Reshaping a minibinder against a DUF6265 family protein

The target was a DUF6265 family protein from Phenylobacterium, or possibly one domain of it. Its binding site combined strands bearing hydrophobic and acidic side chains with loops rich in charged and polar residues.

Target sequence: MLIAAIAAAALCASDADVAAFEWMSGTWIAERPGGAIVRETWTASNGRAMTGVGQTVREGRPAVTEFMTITAEPAGITFTAYPEGQEKTAFVLRPGGGEGAVFENLAHDFPQRVIYRPCGADLCARIEGRVNGEPKGEDWRFRRVGPPNGALPPQN

The starting binder, 68 residues long: MLRRIDKPANISFFRGQFDDVDDDALARQGVDLSRLVAAFQDPSTGVYYALSRNDDGGYDYYEYDPND

Here is the predicted structure of the unmutated complex.
């Protein structure tokens, strides 16, 4: 008569794991070679998910938007990208990432890893993987703009 | 040469990765840059792709050769 409660408690433990990525919350901007400007905004965790939107602006082209999530899933904490006009791709968090987060999908052609880490006051992002046995990667260094996400609005 | 294709099933790019292609080459081939969402070289195949918004609220997908 004492055992049924244990299984229910185990199923609830994963909700808190997304809060570990609160350091990603806020609005971030990176400049790319060739003049493209990338903005990412991540909401504060609600305990089960963080949501992100990326916007890329380049002279002569439309602004392009990309949706992203970090969610607690049965396979683990999962980063999912929803790029405009393309297939979504999910990457599962690897254990042992230190201060950062390494999300991996070994079945994807490229990238196979999406990486976020603090780098001083900045947010460093990287994608990487092997292409025909060779390592490939791209890096973004994002600087924070505006107040951290989740700050209470001014009230009086 | 710009060739219209079906949506590639196994390509998912975000944040403009590998999108440092020559827009002038695309424009010379008749691409309307004001609709161009992404253009990139697939690192696994070497094939160049372009993705544009169309008039129907969807997308057109192309292969192209930047040297044409």
């Amino acid at each position: 008569m004492l055992i049924a409660a244990i299984a229910a408690a185990a199923l609830c433990a994963s909700d808190a794991d997304v809060a570990a990525f609160e350091w990603m919350s806020g609005t971030w901007i990176a400049e790319r070679p060739g003049g493209a400007i990338v903005r990412e905004t991540w909401t504060a965790s609600n305990g089960r998910a963080m949501t992100g939107v990326g916007q890329t602006v380049r002279e002569g082209r439309p602004a392009v938007t990309e949706f992203m999530t970090i969610t607690a899933e049965p396979a683990g904490i999962t980063f999912t990208a929803y790029p405009e006009g393309q297939e979504k791709t999910a990457f599962v968090l690897r254990p042992g990432g230190g201060e950062g987060a390494v999300f991996e999908n070994l079945a994807h052609d490229f990238p196979q890893r999406v990486i976020y880490r603090p780098c001083g006051a900045d947010l460093c992002a990287r994608i990487e993987g092997r292409v025909n046995g060779e390592p490939k990667g791209e890096d973004w260094r994002f600087r924070r703009v505006g107040p951290p996400n989740g700050a209470l609005p001014p009230q009086n | 040469m710009l060739r219209r294709i079906d949506k590639p099933a196994n390509i998912s790019f975000f944040r403009g990765q590998f999108d440092d292609v020559d827009d002038d080459a695309l424009a010379r081939q008749g691409v309307d840059l004001s609709r161009l969402v992404a253009a990139f070289q697939d690192p696994s195949t070497g094939v160049y792709y372009a993705l544009s918004r169309n008039d129907d609220g969807g997308y057109d997908y192309y292969e192209y050769d930047p040297n044409d």

All structures and binding outcomes here were computed from models of the two proteins together, and none was measured. Each variant made one or more swaps in the running best, the most favored binder up to that point.

The first variant combined R15Y, V37N and A38G, which seemed to diminish predicted affinity sharply. The binder's R15 had lain against target V38 and W140, formed a salt bridge with E40 and hydrogen-bonded to Y116. Tyrosine cannot supply that charge, while the other swaps trimmed hydrophobic surface from a strand. No reliable complex emerged to show which mattered.

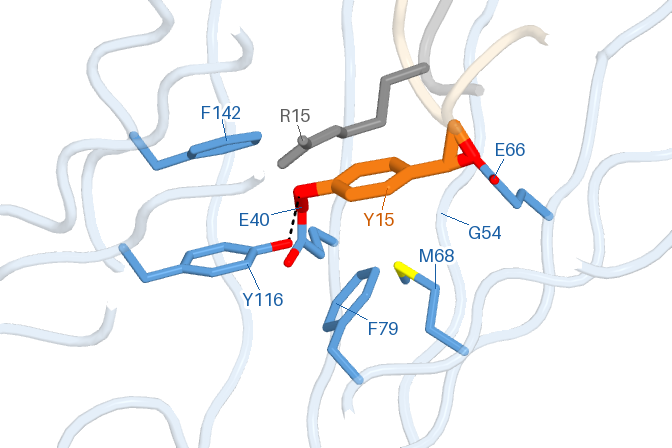
R15Y near target E40, E66 and Y116, with the old side chain gray, the new one orange and the target blue. Only one of the repeated predictions is pictured each time, with dashes for its possible hydrogen bonds; the text follows the consensus of the predictions, so the two can differ.

Predicted affinity following L33V, L36Q and A38V turned out much lower. All three positions lay near the target's R61, though only binder L36 had rested firmly against it. Glutamine may have weakened that contact, but the variant could not be placed with confidence.

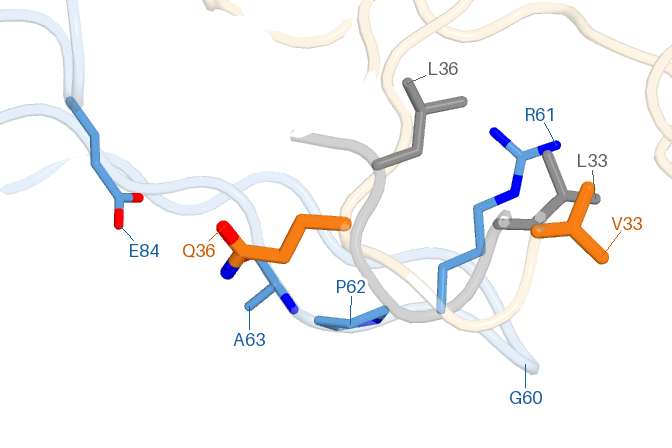
L36Q and L33V beside target G60, R61 and P62.

Under A9G, L33S and Y59F, modeled binding was far worse. Phenylalanine lacks the hydroxyl with which binder Y59 could bond to target E84, and the other swaps may have loosened binder loops that only grazed the target. With the binding geometry uncertain, both explanations were tentative.

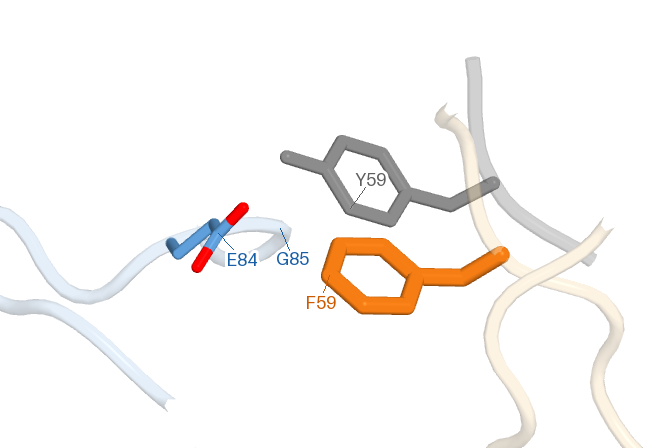
Y59F beside target E84 and G85.

Modeling suggested that, with F18A, D19F, L33D and V37A, the binder lost affinity. Alanine at position 18 gave up the ring's contacts with target F110 and E138. Binder F19 leaned on target R58 and R61 without the aspartate's salt bridges. The whole binder also shifted, blurring each swap's contribution.

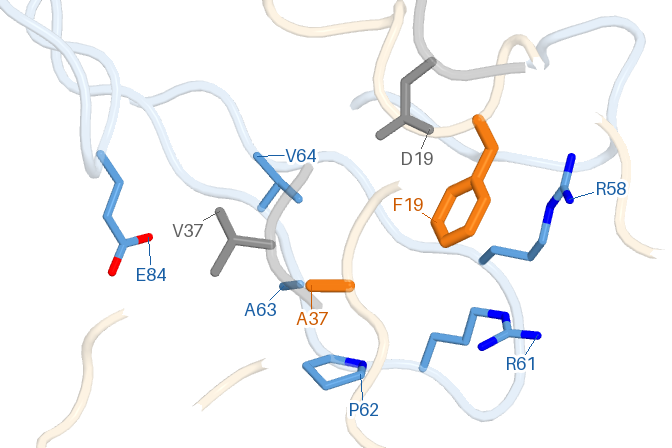
D19F and V37A near target R58, R61, P62 and V64.

K7R, D23E and L51M seemed to diminish predicted affinity greatly. Binder K7 and D23 had paired with target E87 and R61, respectively, and binder L51 had touched target G85 and Q86. Every charge was preserved, so size or shape may have mattered, but there was no dependable model to inspect.

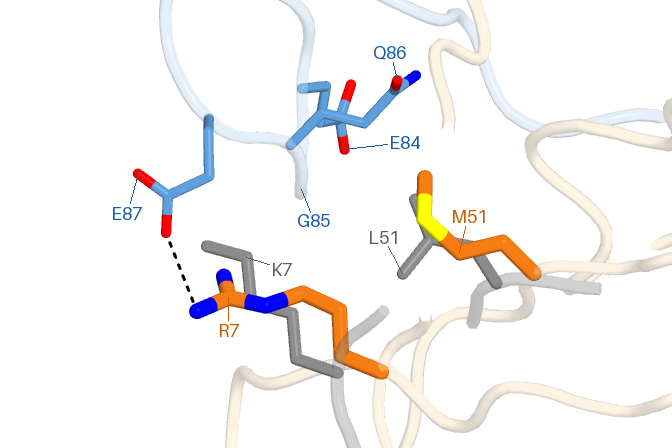
K7R and L51M alongside target G85, Q86 and E87.

Computed affinity after F14E, D23Q and P43V came out lower. The binder's F14 had nestled among target A81, P111, V114 and I127. Glutamate gave up that packing and put a negative charge near target E66, a plausible cause. Binder Q23 also reduced a salt bridge with target R61 to a hydrogen bond, while binder V43 kept the proline's partners.

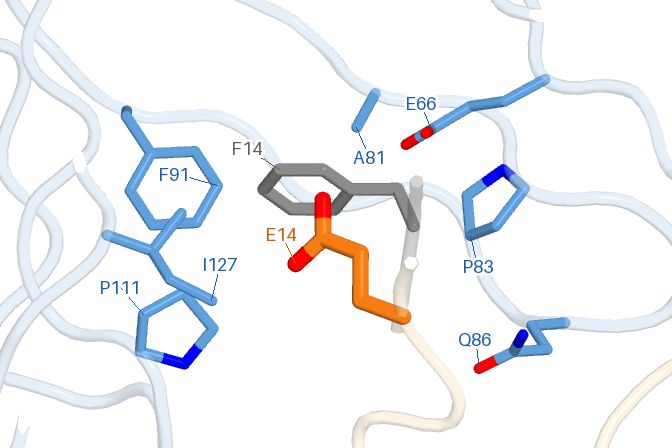
F14E among target E66, A81, P111 and I127.

Under D19K alone, predicted binding was better. The aspartate had formed salt bridges with target R58 and R61, whereas the lysine lay against target E138, an acidic neighbor suited to its charge. Farther along the loop, binder N10 and T12's predecessor S12 gained backbone bonds to the target's D109–F110 segment. A reseated loop may therefore have outweighed the lost bridges. This variant replaced the starting design as the running best.

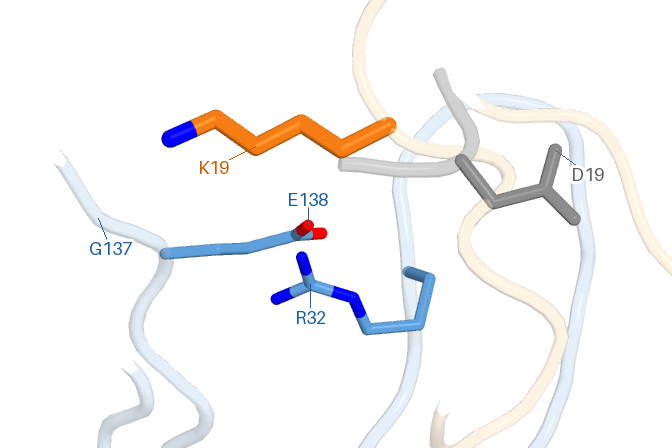
D19K near target R32, G137 and E138, with the old binder laid onto the new pose.

With F13W, L33F, R53K and Y59F, the models suggested a large loss of affinity. Binder W13 still touched target Q86 but lost a backbone bond to it, and binder F59 lost the hydrogen bond to target E84. The new lysine kept the arginine's contacts. Binder N10 also let go of target H108 and D109, so the cost may have been spread out.

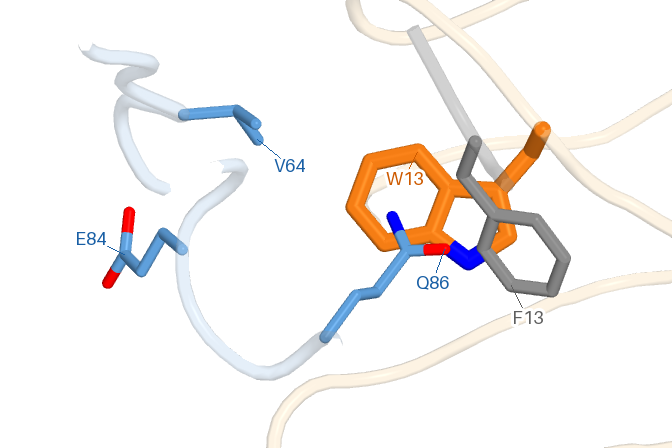
F13W near target V64, E84 and Q86.

S12T, F18I, V37L and F40L appeared to enhance predicted affinity. Binder T12 kept serine's hydrogen bonds and, with its extra methyl group, fitted against target H108, adding a backbone bond there. Binder I18 met target R58, binder L37 reached target P62, and binder L40 stayed on target F110. The binder's F14 also picked up target F79 and V114, suggesting a snugger overall fit. All four swaps were carried forward.

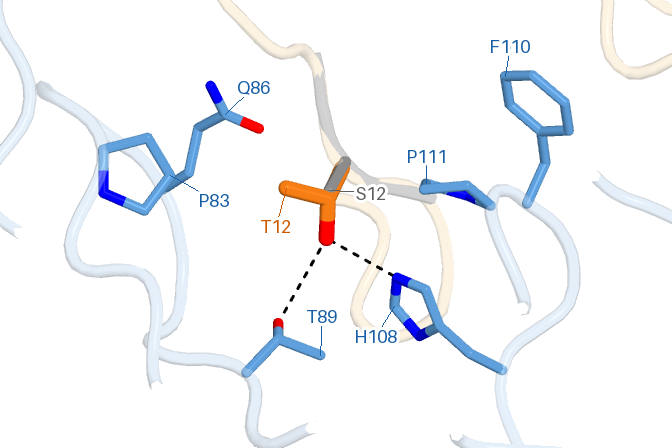
S12T beside target T89, H108 and F110.

Predicted affinity following Y59R turned out lower. Arginine still lay against target E84 and G85 and replaced tyrosine's hydrogen bond to E84 with a salt bridge, which looked favorable. Binder F14 lost touch with target F79, but the local contacts did not explain the decline.

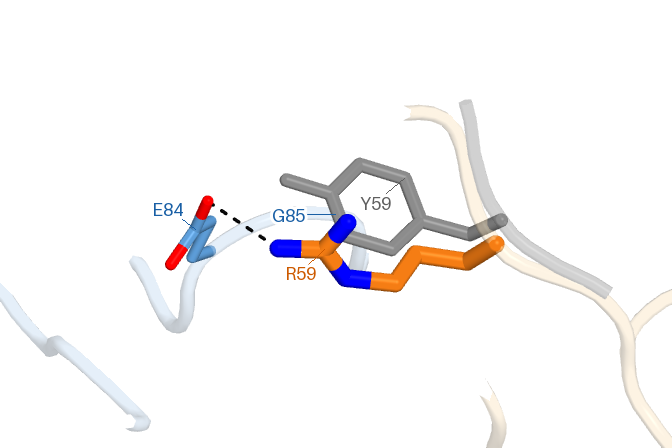
Y59R next to target E84 and G85.

Under F13D, F14Q and S34N, modeled binding was much worse. The polar replacements at 13 and 14 hardly reached the target, surrendering the hold on its Q86 and its hydrophobic pocket. Binder N10 and T12 also lost backbone bonds to target F110, suggesting that the rings had helped seat the whole loop. Position 34 remained peripheral.

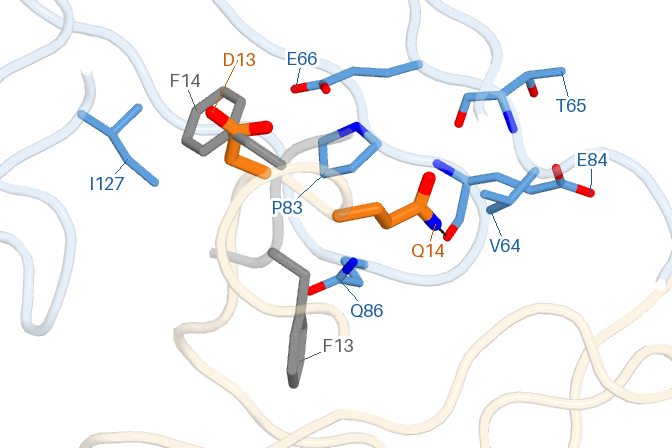
F14Q and F13D near target E66, P83, Q86 and I127.

Modeling indicated that F14I, R35L, R53F and Y59E cost the binder a great deal of affinity, and it yielded no trustworthy arrangement. Isoleucine may have underfilled the pocket. Meanwhile, target E84 stood to lose its salt bridge with binder R53 and to face a like charge at binder position 59.

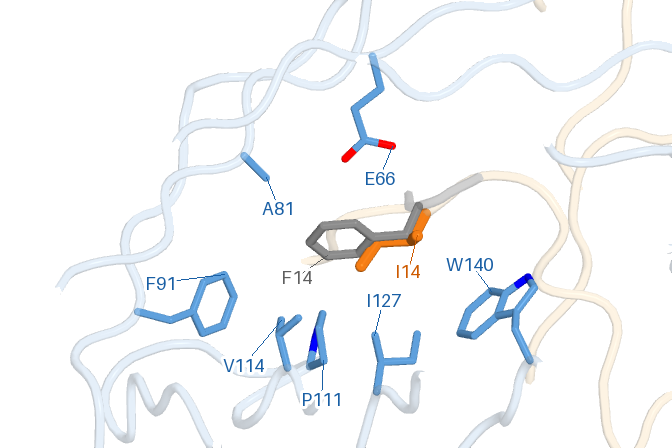
F14I among target A81, F91, V114 and I127.

Q29A, Q41R and A50L seemed to raise predicted affinity. Binder R41 made a backbone hydrogen bond with target K136, where glutamine had made no steady contact. Positions 29 and 50 stayed off the interface, though alanine suits a helix and leucine might have firmed up the fold. Binder G16 and I18 gained backbone bonds to target R61 and E138, respectively. The benefit may have been indirect, and all three swaps joined the running best.

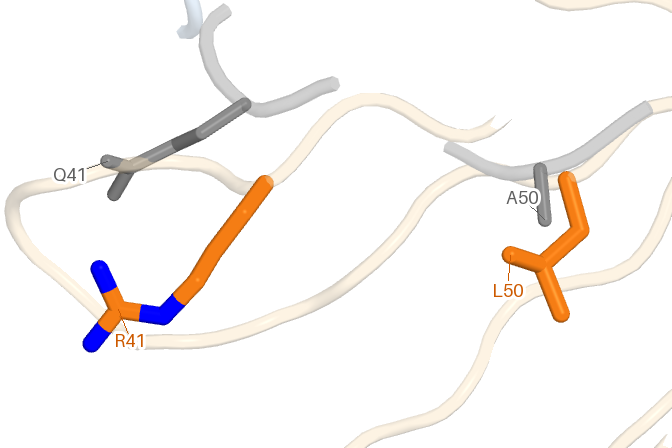
Q41R and A50L, with no target residue close enough to be drawn.

Computed affinity after I11G, F14Y and S34A was far lower, with no convincing placement of the binder. Tyrosine would bring a hydroxyl into the nonpolar pocket around binder F14, and glycine could have made the same loop too flexible. Neither possibility was tested alone.

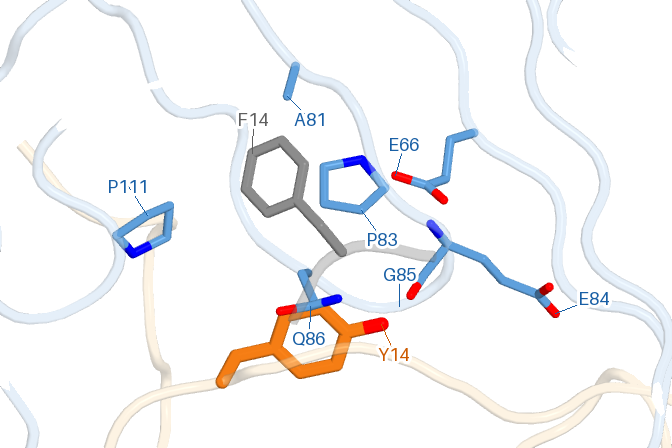
F14Y near target E66, A81 and P111, with the variant laid onto the earlier design's pose.

Under Q17K, K19Q, R41W and R53F, predicted binding was far worse. Binder K17 engaged target E40, Y116 and W140, possibly competing with binder R15, which lost contact with target V38. Binder Q19 dropped the bonds to target G137 and E138, and binder F53 forfeited the salt bridge to target E84. Tryptophan kept position 41's backbone bond.

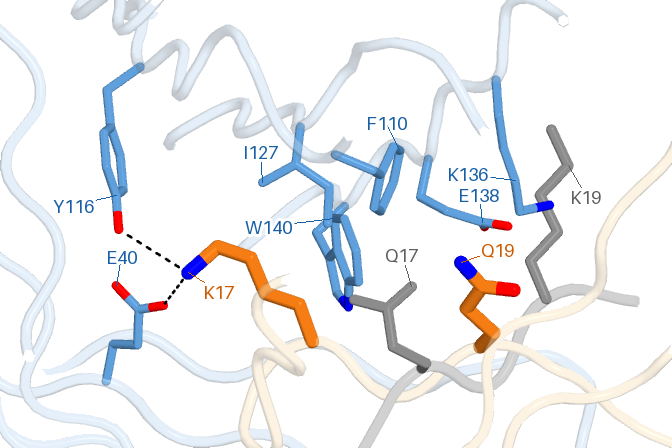
K19Q and Q17K near target E40, Y116, E138 and W140.

The models suggested that, with L37E, D42Y and S44I, the binder lost much of its affinity. Binder E37 no longer touched target E84, perhaps through charge repulsion, and binder Y42 lost a hydrogen bond to target N132. Binder I44 stayed on target E134. Elsewhere, binder R15 came away from target V38, Y116 and W140.

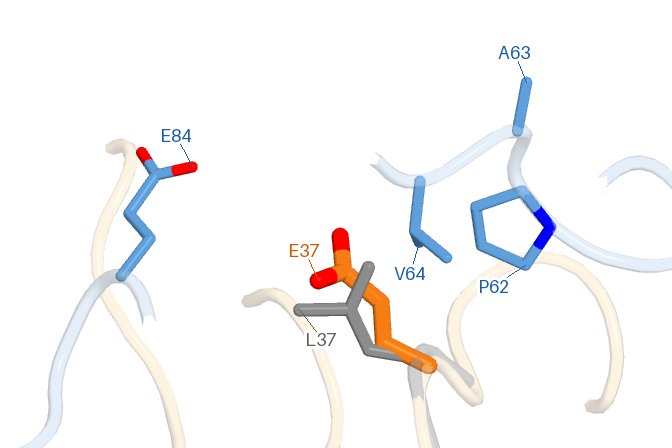
L37E beside target P62, V64 and E84.

F13E, F14W and R53L appeared to cut predicted affinity steeply, leaving no credible complex. Tryptophan may have been too large for the pocket, glutamate removed a ring from target Q86, and leucine could not pair with the charge of target E84.

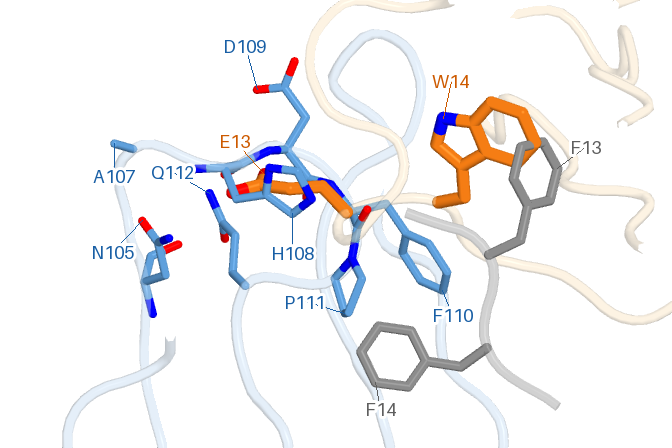
F14W and F13E near target H108, F110 and P111, with the variant laid onto the earlier design's pose.

Predicted affinity following L51A turned out much lower. From its strand, the leucine had reached target Q86, while alanine made no lasting contact. Binder K7 gained a contact with that glutamine, evidently without compensating. So large an effect suggested that leucine's bulk might also have supported the binder's own structure.

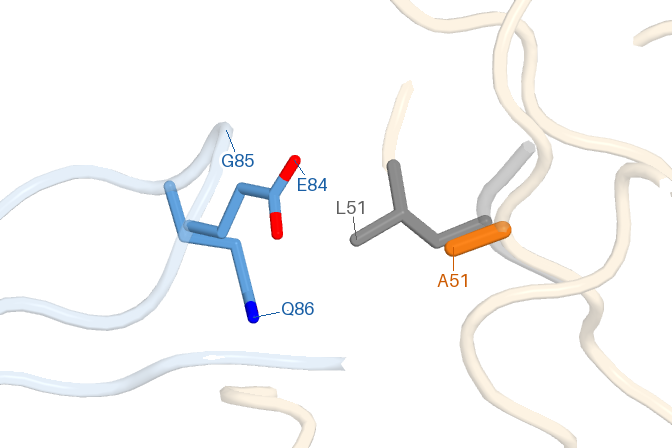
L51A beside target E84, G85 and Q86.

The best design overall carried S12T, F18I, D19K, Q29A, V37L, F40L, Q41R and A50L. It was predicted to bind far better than the start, with a confidently modeled interface.

Final sequence: MLRRIDKPANITFFRGQIKDVDDDALARAGVDLSRLLAALRDPSTGVYYLLSRNDDGGYDYYEYDPND

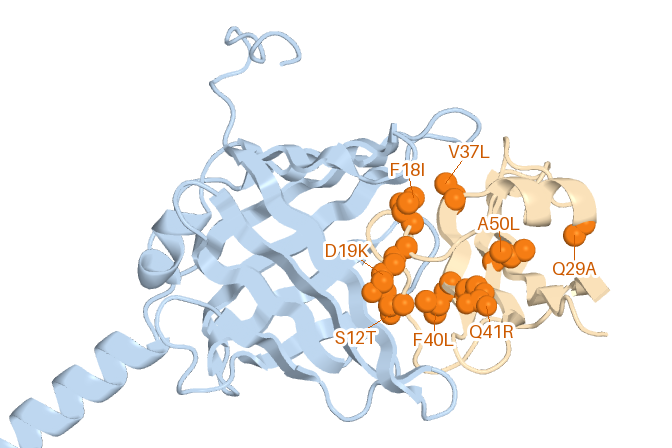
The final complex, with the target pale blue, the binder pale orange and the side chains that differ from the start as orange spheres.

The predictions favored a binder built around the loop from position 10 to 19. Phenylalanine at 14 filled the target pocket of F79, A81, F91, P111, V114 and I127, and arginine at 15 paired with target E40. Small polar residues at 10 and 12 bonded to the target's H108–F110 backbone. Lysine was preferred to aspartate at 19, the only gain traced to a single swap. Outside that loop, the favored design placed leucines at 37, 40 and 51 against the target, aspartate at 23 by its R58 and R61, and arginine at 53 and tyrosine at 59 on its E84.

The clearest things to avoid were alanine at 51 and arginine at 59, each disfavored on its own. Every variant that replaced binder F13, F14, R15 or R53 also fared worse in the models, though always alongside other swaps. The predictions thus favored keeping those rings and charges while adjusting the fit around them.